# Minibinder substitutions against a GIY-YIG nuclease family protein from Rhodobacterales

Target sequence: MALIGADPDHRHYGLFQLPCGHIIRRQYLRVERAAAGKHALGCEACREARYAEEAEVQGWTLEGPDTVGRPGYRSYRHRCGHLQNVSVGNMKHGDVDCSGCGQSWSSKPSFIYLFHIDLPTGPILKLGYSSNPRRRLRQQLGIAKTVSTRILRTVAMPTGHTAQCEEKAMHSYMSRMHPEMIVPKTVYGDAINTRTEIYSPAAQAILSAQLDDIAARVPDPDDPDDAPDDTSD

Starting minibinder: MKKNAGFSKEEQEIIRKIALELMEELFLLHEDSDDKEERKEAYRLYKQSLKAFEAEDYEALYKRFPEMIEVIER

All structures and binding outcomes here are computational predictions, and none was measured.

## Around target P71

Y46H+R74L decreased predicted affinity, and the starting design remained the parent sequence. Binder Y46 had rested against target P71 and hydrogen-bonded to the G72 backbone, while binder R74 had bonded through its backbone to target R33. The variant could not be placed reliably. A shorter histidine might not reach G72, but the two substitutions could not be separated.

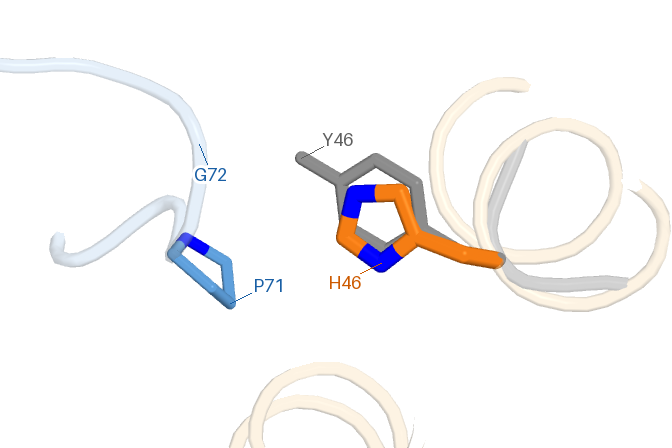
Y46H overlaid on the parent pose near target P71 and G72, with the old side chain gray, the new one orange and target residues blue. Each close-up shows one of several predicted models, with close polar atoms joined by dashes; the text counts only contacts that most of the models share.

F27W+E38K gave a predicted gain and became the parent sequence. Binder W27 kept the phenylalanine's contacts with target P71 and G72, reached V88 and hydrogen-bonded to Y51. Binder F53 also settled against target R70. The larger indole may have filled the site better, outweighing the salt bridge to target R33 that E38K removed.

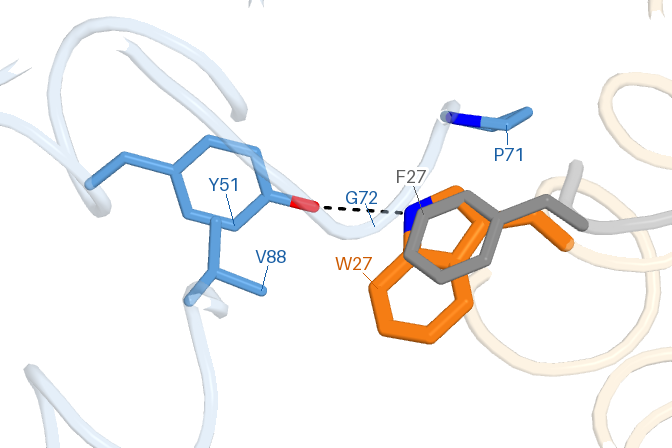
F27W among target Y51, P71, G72 and V88.

Predicted affinity increased with I18R+E24Y+D34K+E54D, and all four were carried forward. Binder Y24 stayed against target P71 and added a hydrogen bond to E44. In the binder's loop, K34 lay against target K38 and H39 and bonded backbone to backbone with the former, where D34 had made no lasting contact. Binder D54 preserved a salt bridge to target R70, and position 18 remained unengaged.

Elsewhere, binder E25 gained contacts with target Y13 and Q27, and binder L28 with target R26. Binder W27 and E31 lost their bonds to target Y51, and E31 its salt bridge to target R50. No single substitution could be credited.

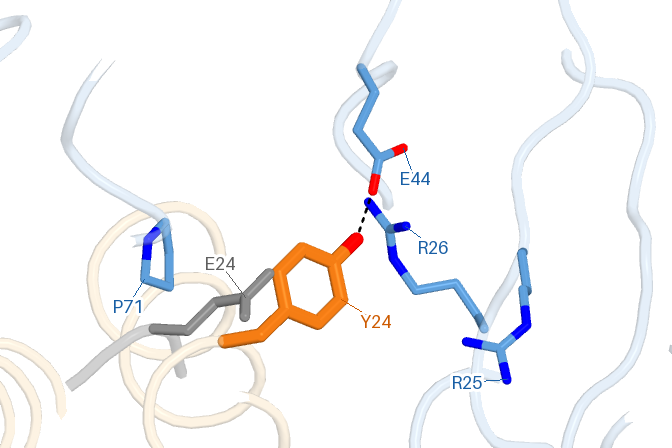
E24Y with target R25, R26, E44 and P71.

## The first helix and its neighbours

E25Q+L28V was predicted to be tolerated, with little change, and was not kept. Binder Q25 gave up the glutamate's links to target Y13, Q27 and R30, and the shorter V28 left target R26. Binder D32 also lost target A40, while binder E31 traded target R47 for R50 and Y51, and binder W27 regained Y51. These exchanges may have offset one another.

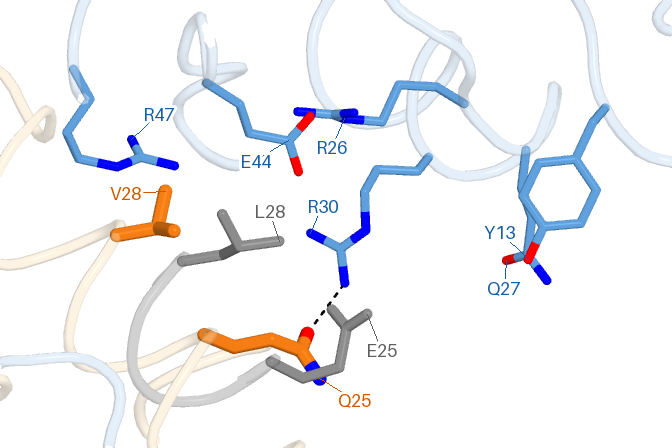
E25Q+L28V near target Y13, R26, Q27, R30 and R47.

A large predicted loss ruled out M23F+Y24N+W27Q+E73Y, which had no dependable binding pose. Binder M23, Y24 and W27 had all leaned on target P71, and binder E73 had made a backbone bond to target R33. Replacing two aromatic rings with small amides probably stripped away much of the cover around the proline.

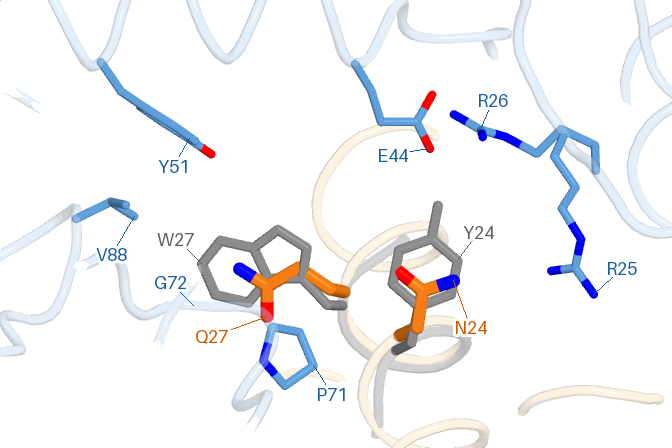
W27Q and Y24N overlaid on the parent pose around target E44, P71, G72 and V88.

L20F+E31R+D32N+Y46F was also far inferior by the score, and its placement was uncertain. Binder E31 and D32 had both paired with target R47, so reversing one charge and neutralizing the other plausibly hurt. Y46F also removed the hydroxyl available to bond with target G72, and L20F enlarged the side chain facing target G69. The parent sequence stood.

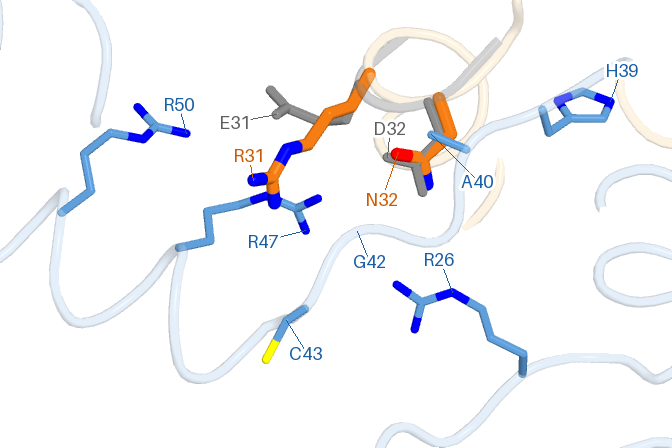
E31R and D32N overlaid on the parent pose near target A40, G42, R47 and R50.

E25W+L50D was expected to reduce affinity sharply and was dropped. Binder W25 lay against target R30 in place of the glutamate's salt bridge, and lost Y13 and Q27. Binder D50 hydrogen-bonded to target Y73 but gave up the leucine's packing on R70. Binder E31 again shifted from target R47 to R50 and Y51. Since E25Q had shed similar contacts in a tolerated variant, the bulk of W25 or the charge of D50 seemed the likelier cause.

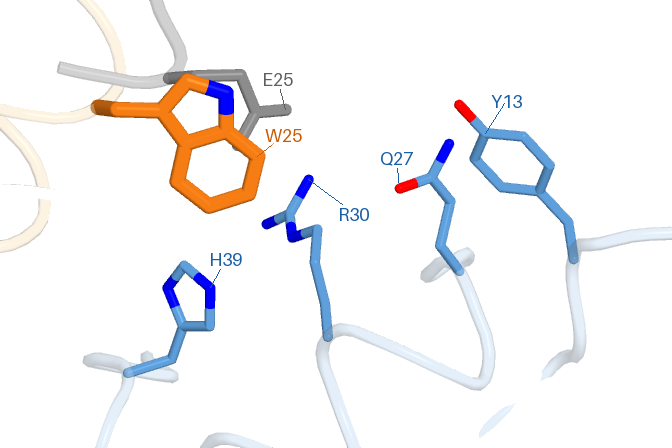
E25W beside target Y13, Q27, R30 and H39.

## The binder's loop, second helix and tail

Predicted affinity fell steeply with D32V+K34L+L50M, leaving the parent sequence in place. Binder V32 retained the backbone bond to target A40 but lacked the carboxylate that had engaged R47 and the G42 backbone, a plausible source of the loss. Binder L34 kept the lysine's contacts, whereas M50 held target R70 but not Y73. Binder M23 and E25 lost contacts as well.

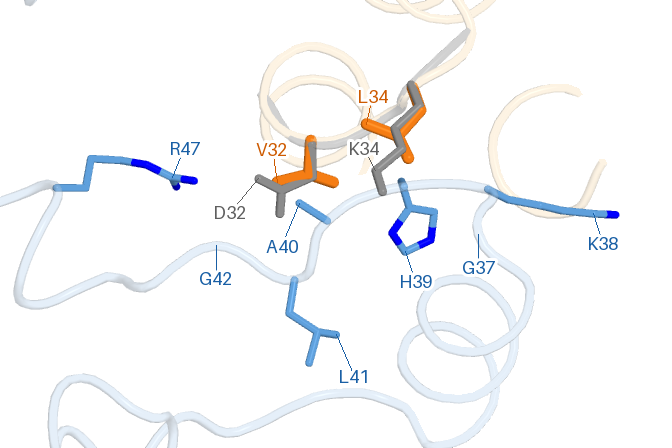
D32V and K34L along target G37 to G42, with R47.

L50M+E73L+R74E was inferior by the score and was set aside. Binder M50 touched target R70 and Y73 as leucine had, and binder L73 and E74 both made backbone bonds to target R33. The contacts did not explain the decline.

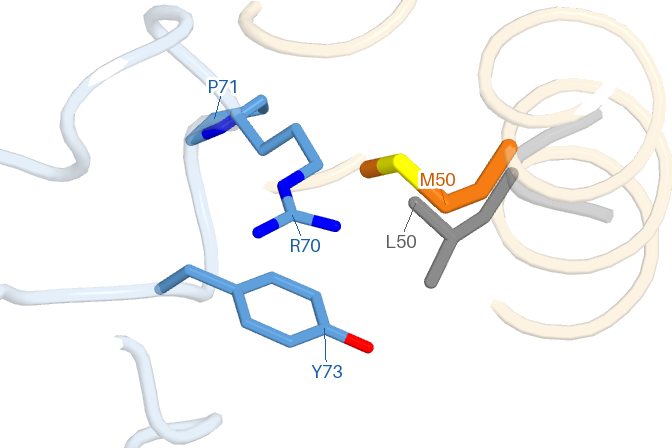
L50M beside target R70, P71 and Y73.

K38E+S49A+R74Q was predicted to be advantageous and became the parent sequence. Binder K38 had put a positive charge near target R33, whereas the restored glutamate formed a salt bridge with it and a hydrogen bond to H39. Binder Q74 made a backbone bond to the same arginine, and position 49 had no lasting target contact before or after. Removing two positive charges near target R33 probably helped, which also suggested that W27 had driven the earlier F27W+E38K gain.

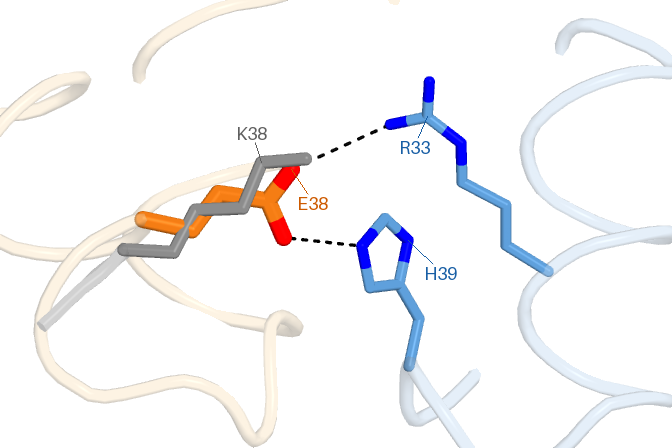
Binder K38E facing target R33 and H39.

D32V+S33G+E38N+Q74A brought a large predicted loss and was discarded. Binder V32 again kept target A40 while losing G42 and R47, and binder N38 held neither target R33 nor H39. Binder G33, like the serine, only grazed the target, and the backbone bond at position 74 moved from target R33 to K38. Removing two acids from this basic surface was the likeliest explanation.

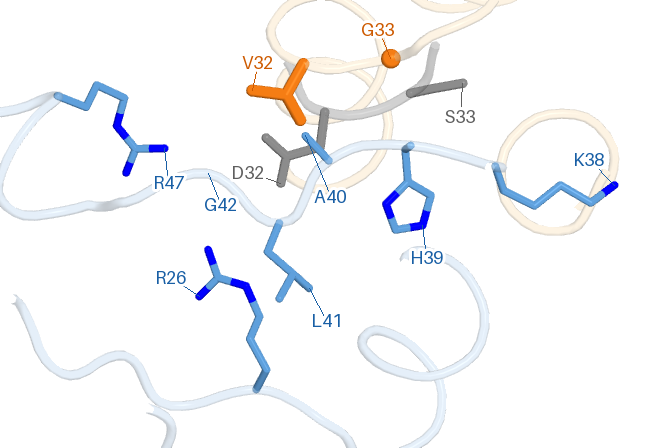
D32V and S33G near target K38, H39, A40, G42 and R47.

Y24Q+K34Y left predicted affinity about level, so the parent sequence was retained. Binder Q24 still touched target P71 but lost the bond to E44. Binder Y34 kept the backbone bond to target K38 and spread over G37 to A40, while binder E31 regained target Y51. Either both positions were permissive, or the gains balanced the loss.

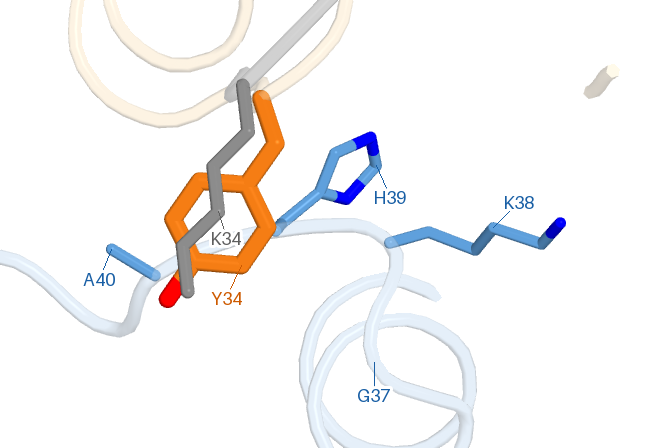
K34Y against target G37, K38, H39 and A40, with the parent binder overlaid on the variant's pose.

## The basic patches and the interface rim

R16P+L29R+S33R+Y46D was predicted to be severely damaging, gave no trustworthy pose and was rejected. Binder R16, L29 and S33 had only brushed the target, but Y46 had engaged target P71 and G72. Besides losing that ring, the variant put a proline in the first helix and added arginines near target R30 and K38. Any of these could have contributed.

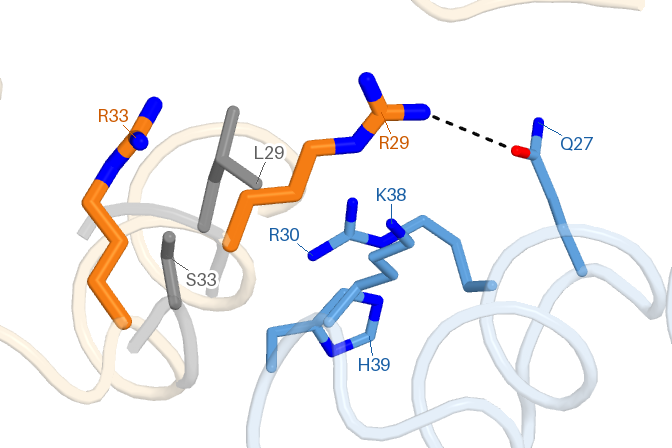
Binder L29R and S33R near target Q27, R30, K38 and H39.

With E31K+F53Y, predicted affinity dropped heavily and no convincing pose emerged, so the parent sequence stayed. Binder E31 had formed a salt bridge with target R47, and binder F53 had lain against target R70. Charge repulsion at position 31 would fit the earlier variant containing E31R, although the added hydroxyl of Y53 could not be excluded.

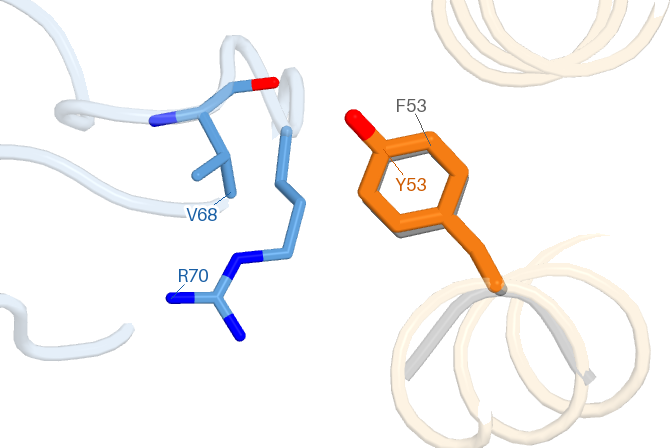
F53Y overlaid on the parent pose beside target V68 and R70.

R16Y+D32Y+F53E scored far below the parent sequence and was not adopted. Its pose was unreliable, so only the old contacts offered clues. Binder R16 had merely grazed target V68, but D32 had engaged target A40, G42 and R47, and F53 had covered R70. Tyrosine presumably could not replace the compact acid, and glutamate offered no ring to lie along the arginine.

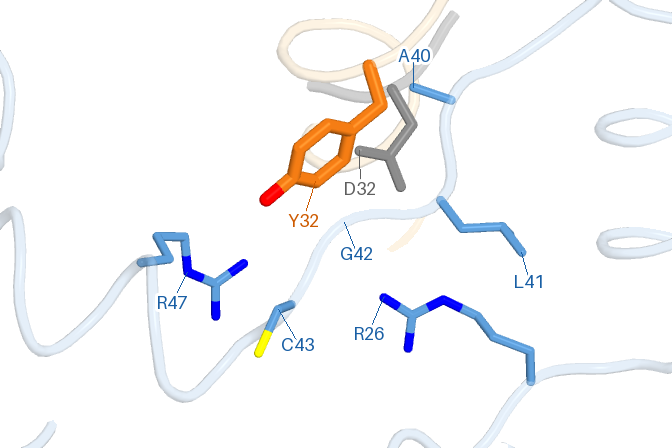
D32Y near target R26, A40, L41, G42 and R47.

L20F+L28I+F53K+E73Y was expected to reduce affinity greatly and went no further. Binder F20 had little of the leucine's contact with target G69, while I28 kept target R26. Binder K53 left target R70, perhaps repelled by it, and the D54 salt bridge to that arginine disappeared, as did binder M23's contact with target P71. New contacts from binder Y73 to target Q27 and L29 apparently could not compensate.

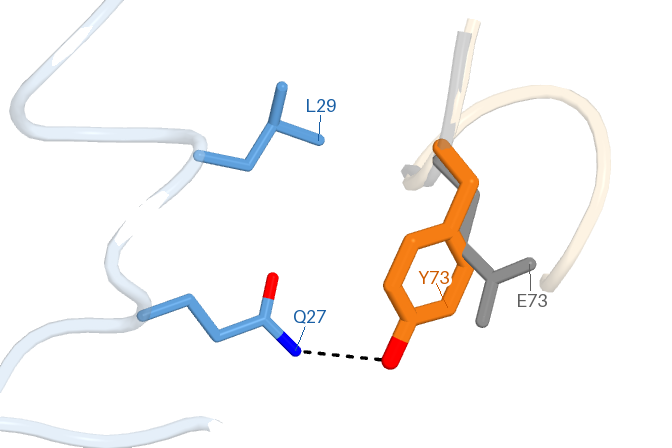
E73Y against target Q27 and L29.

L29F+D32H+D35W decreased predicted affinity and was not kept. Binder F29 added packing on target R30, R33 and H39, and binder W35 on target K38. Binder H32 lay along target A40 to G42, but lost the aspartate's hydrogen bond to G42 and salt bridge to R47. Binder E38 also lost its bond to target H39. The extra ring contacts seemed a poor exchange for these polar interactions.

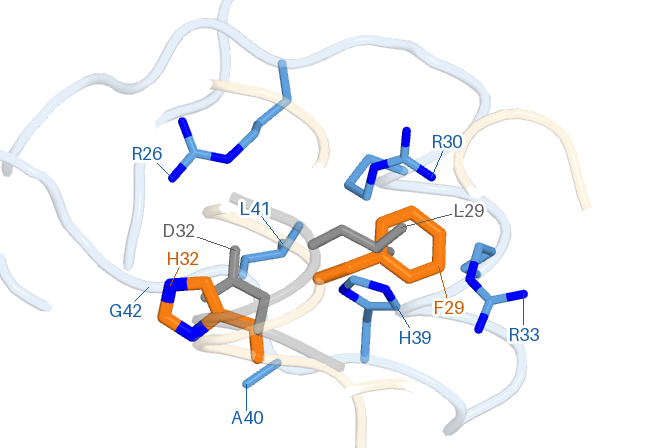
D32H and L29F near target R30, R33, H39, A40, L41 and G42.

## The resulting design

The best design was the parent sequence established by K38E+S49A+R74Q. It differed from the start by I18R+E24Y+F27W+D34K+S49A+E54D+R74Q, was far superior by the score and had a confidently predicted interface.

Final minibinder: MKKNAGFSKEEQEIIRKRALELMYELWLLHEDSKDKEERKEAYRLYKQALKAFDAEDYEALYKRFPEMIEVIEQ

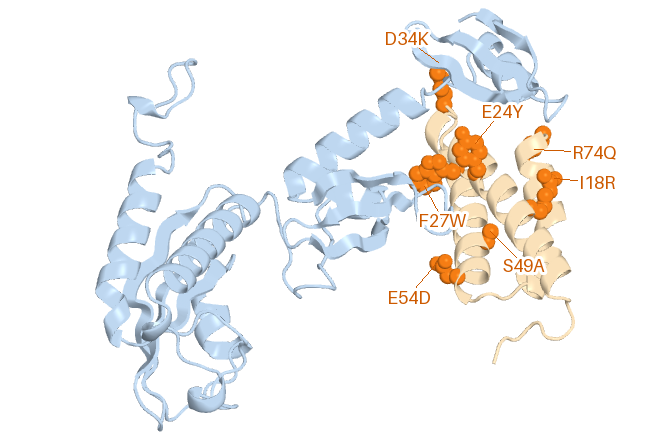
The final complex, with the target pale blue, the binder pale orange and side chains that differ from the start as orange spheres.

## What the predictions favored

No substitution was tested alone, so these preferences are inferences. Around target P71 and G72, the predictions favored large side chains: binder M23, W27 and Y46, the last also bonding to the G72 backbone. Nearby, binder L20 met target G69, and L50 and F53 lay along target R70, with D54 supplying a salt bridge. Every variant that changed position 20, 46, 50 or 53 scored lower.

Opposite the target's basic patches, the predictions favored acids: binder E31 and D32 for target R47, and binder E38 for target R33. D32 combined its salt bridge with bonds to the target backbone at A40 and G42, and every variant replacing it brought a predicted loss. Binder positions 24, 25, 28 and 34 appeared more forgiving, at least in the tolerated pairs, and positions 34 and 74 formed their hydrogen bonds through the backbone.

The changes to avoid, on these predictions, were positive charges facing target R33, R47 or R70, small polar replacements for binder W27 or Y46, and added bulk at the rim at the expense of the binder's acidic contacts.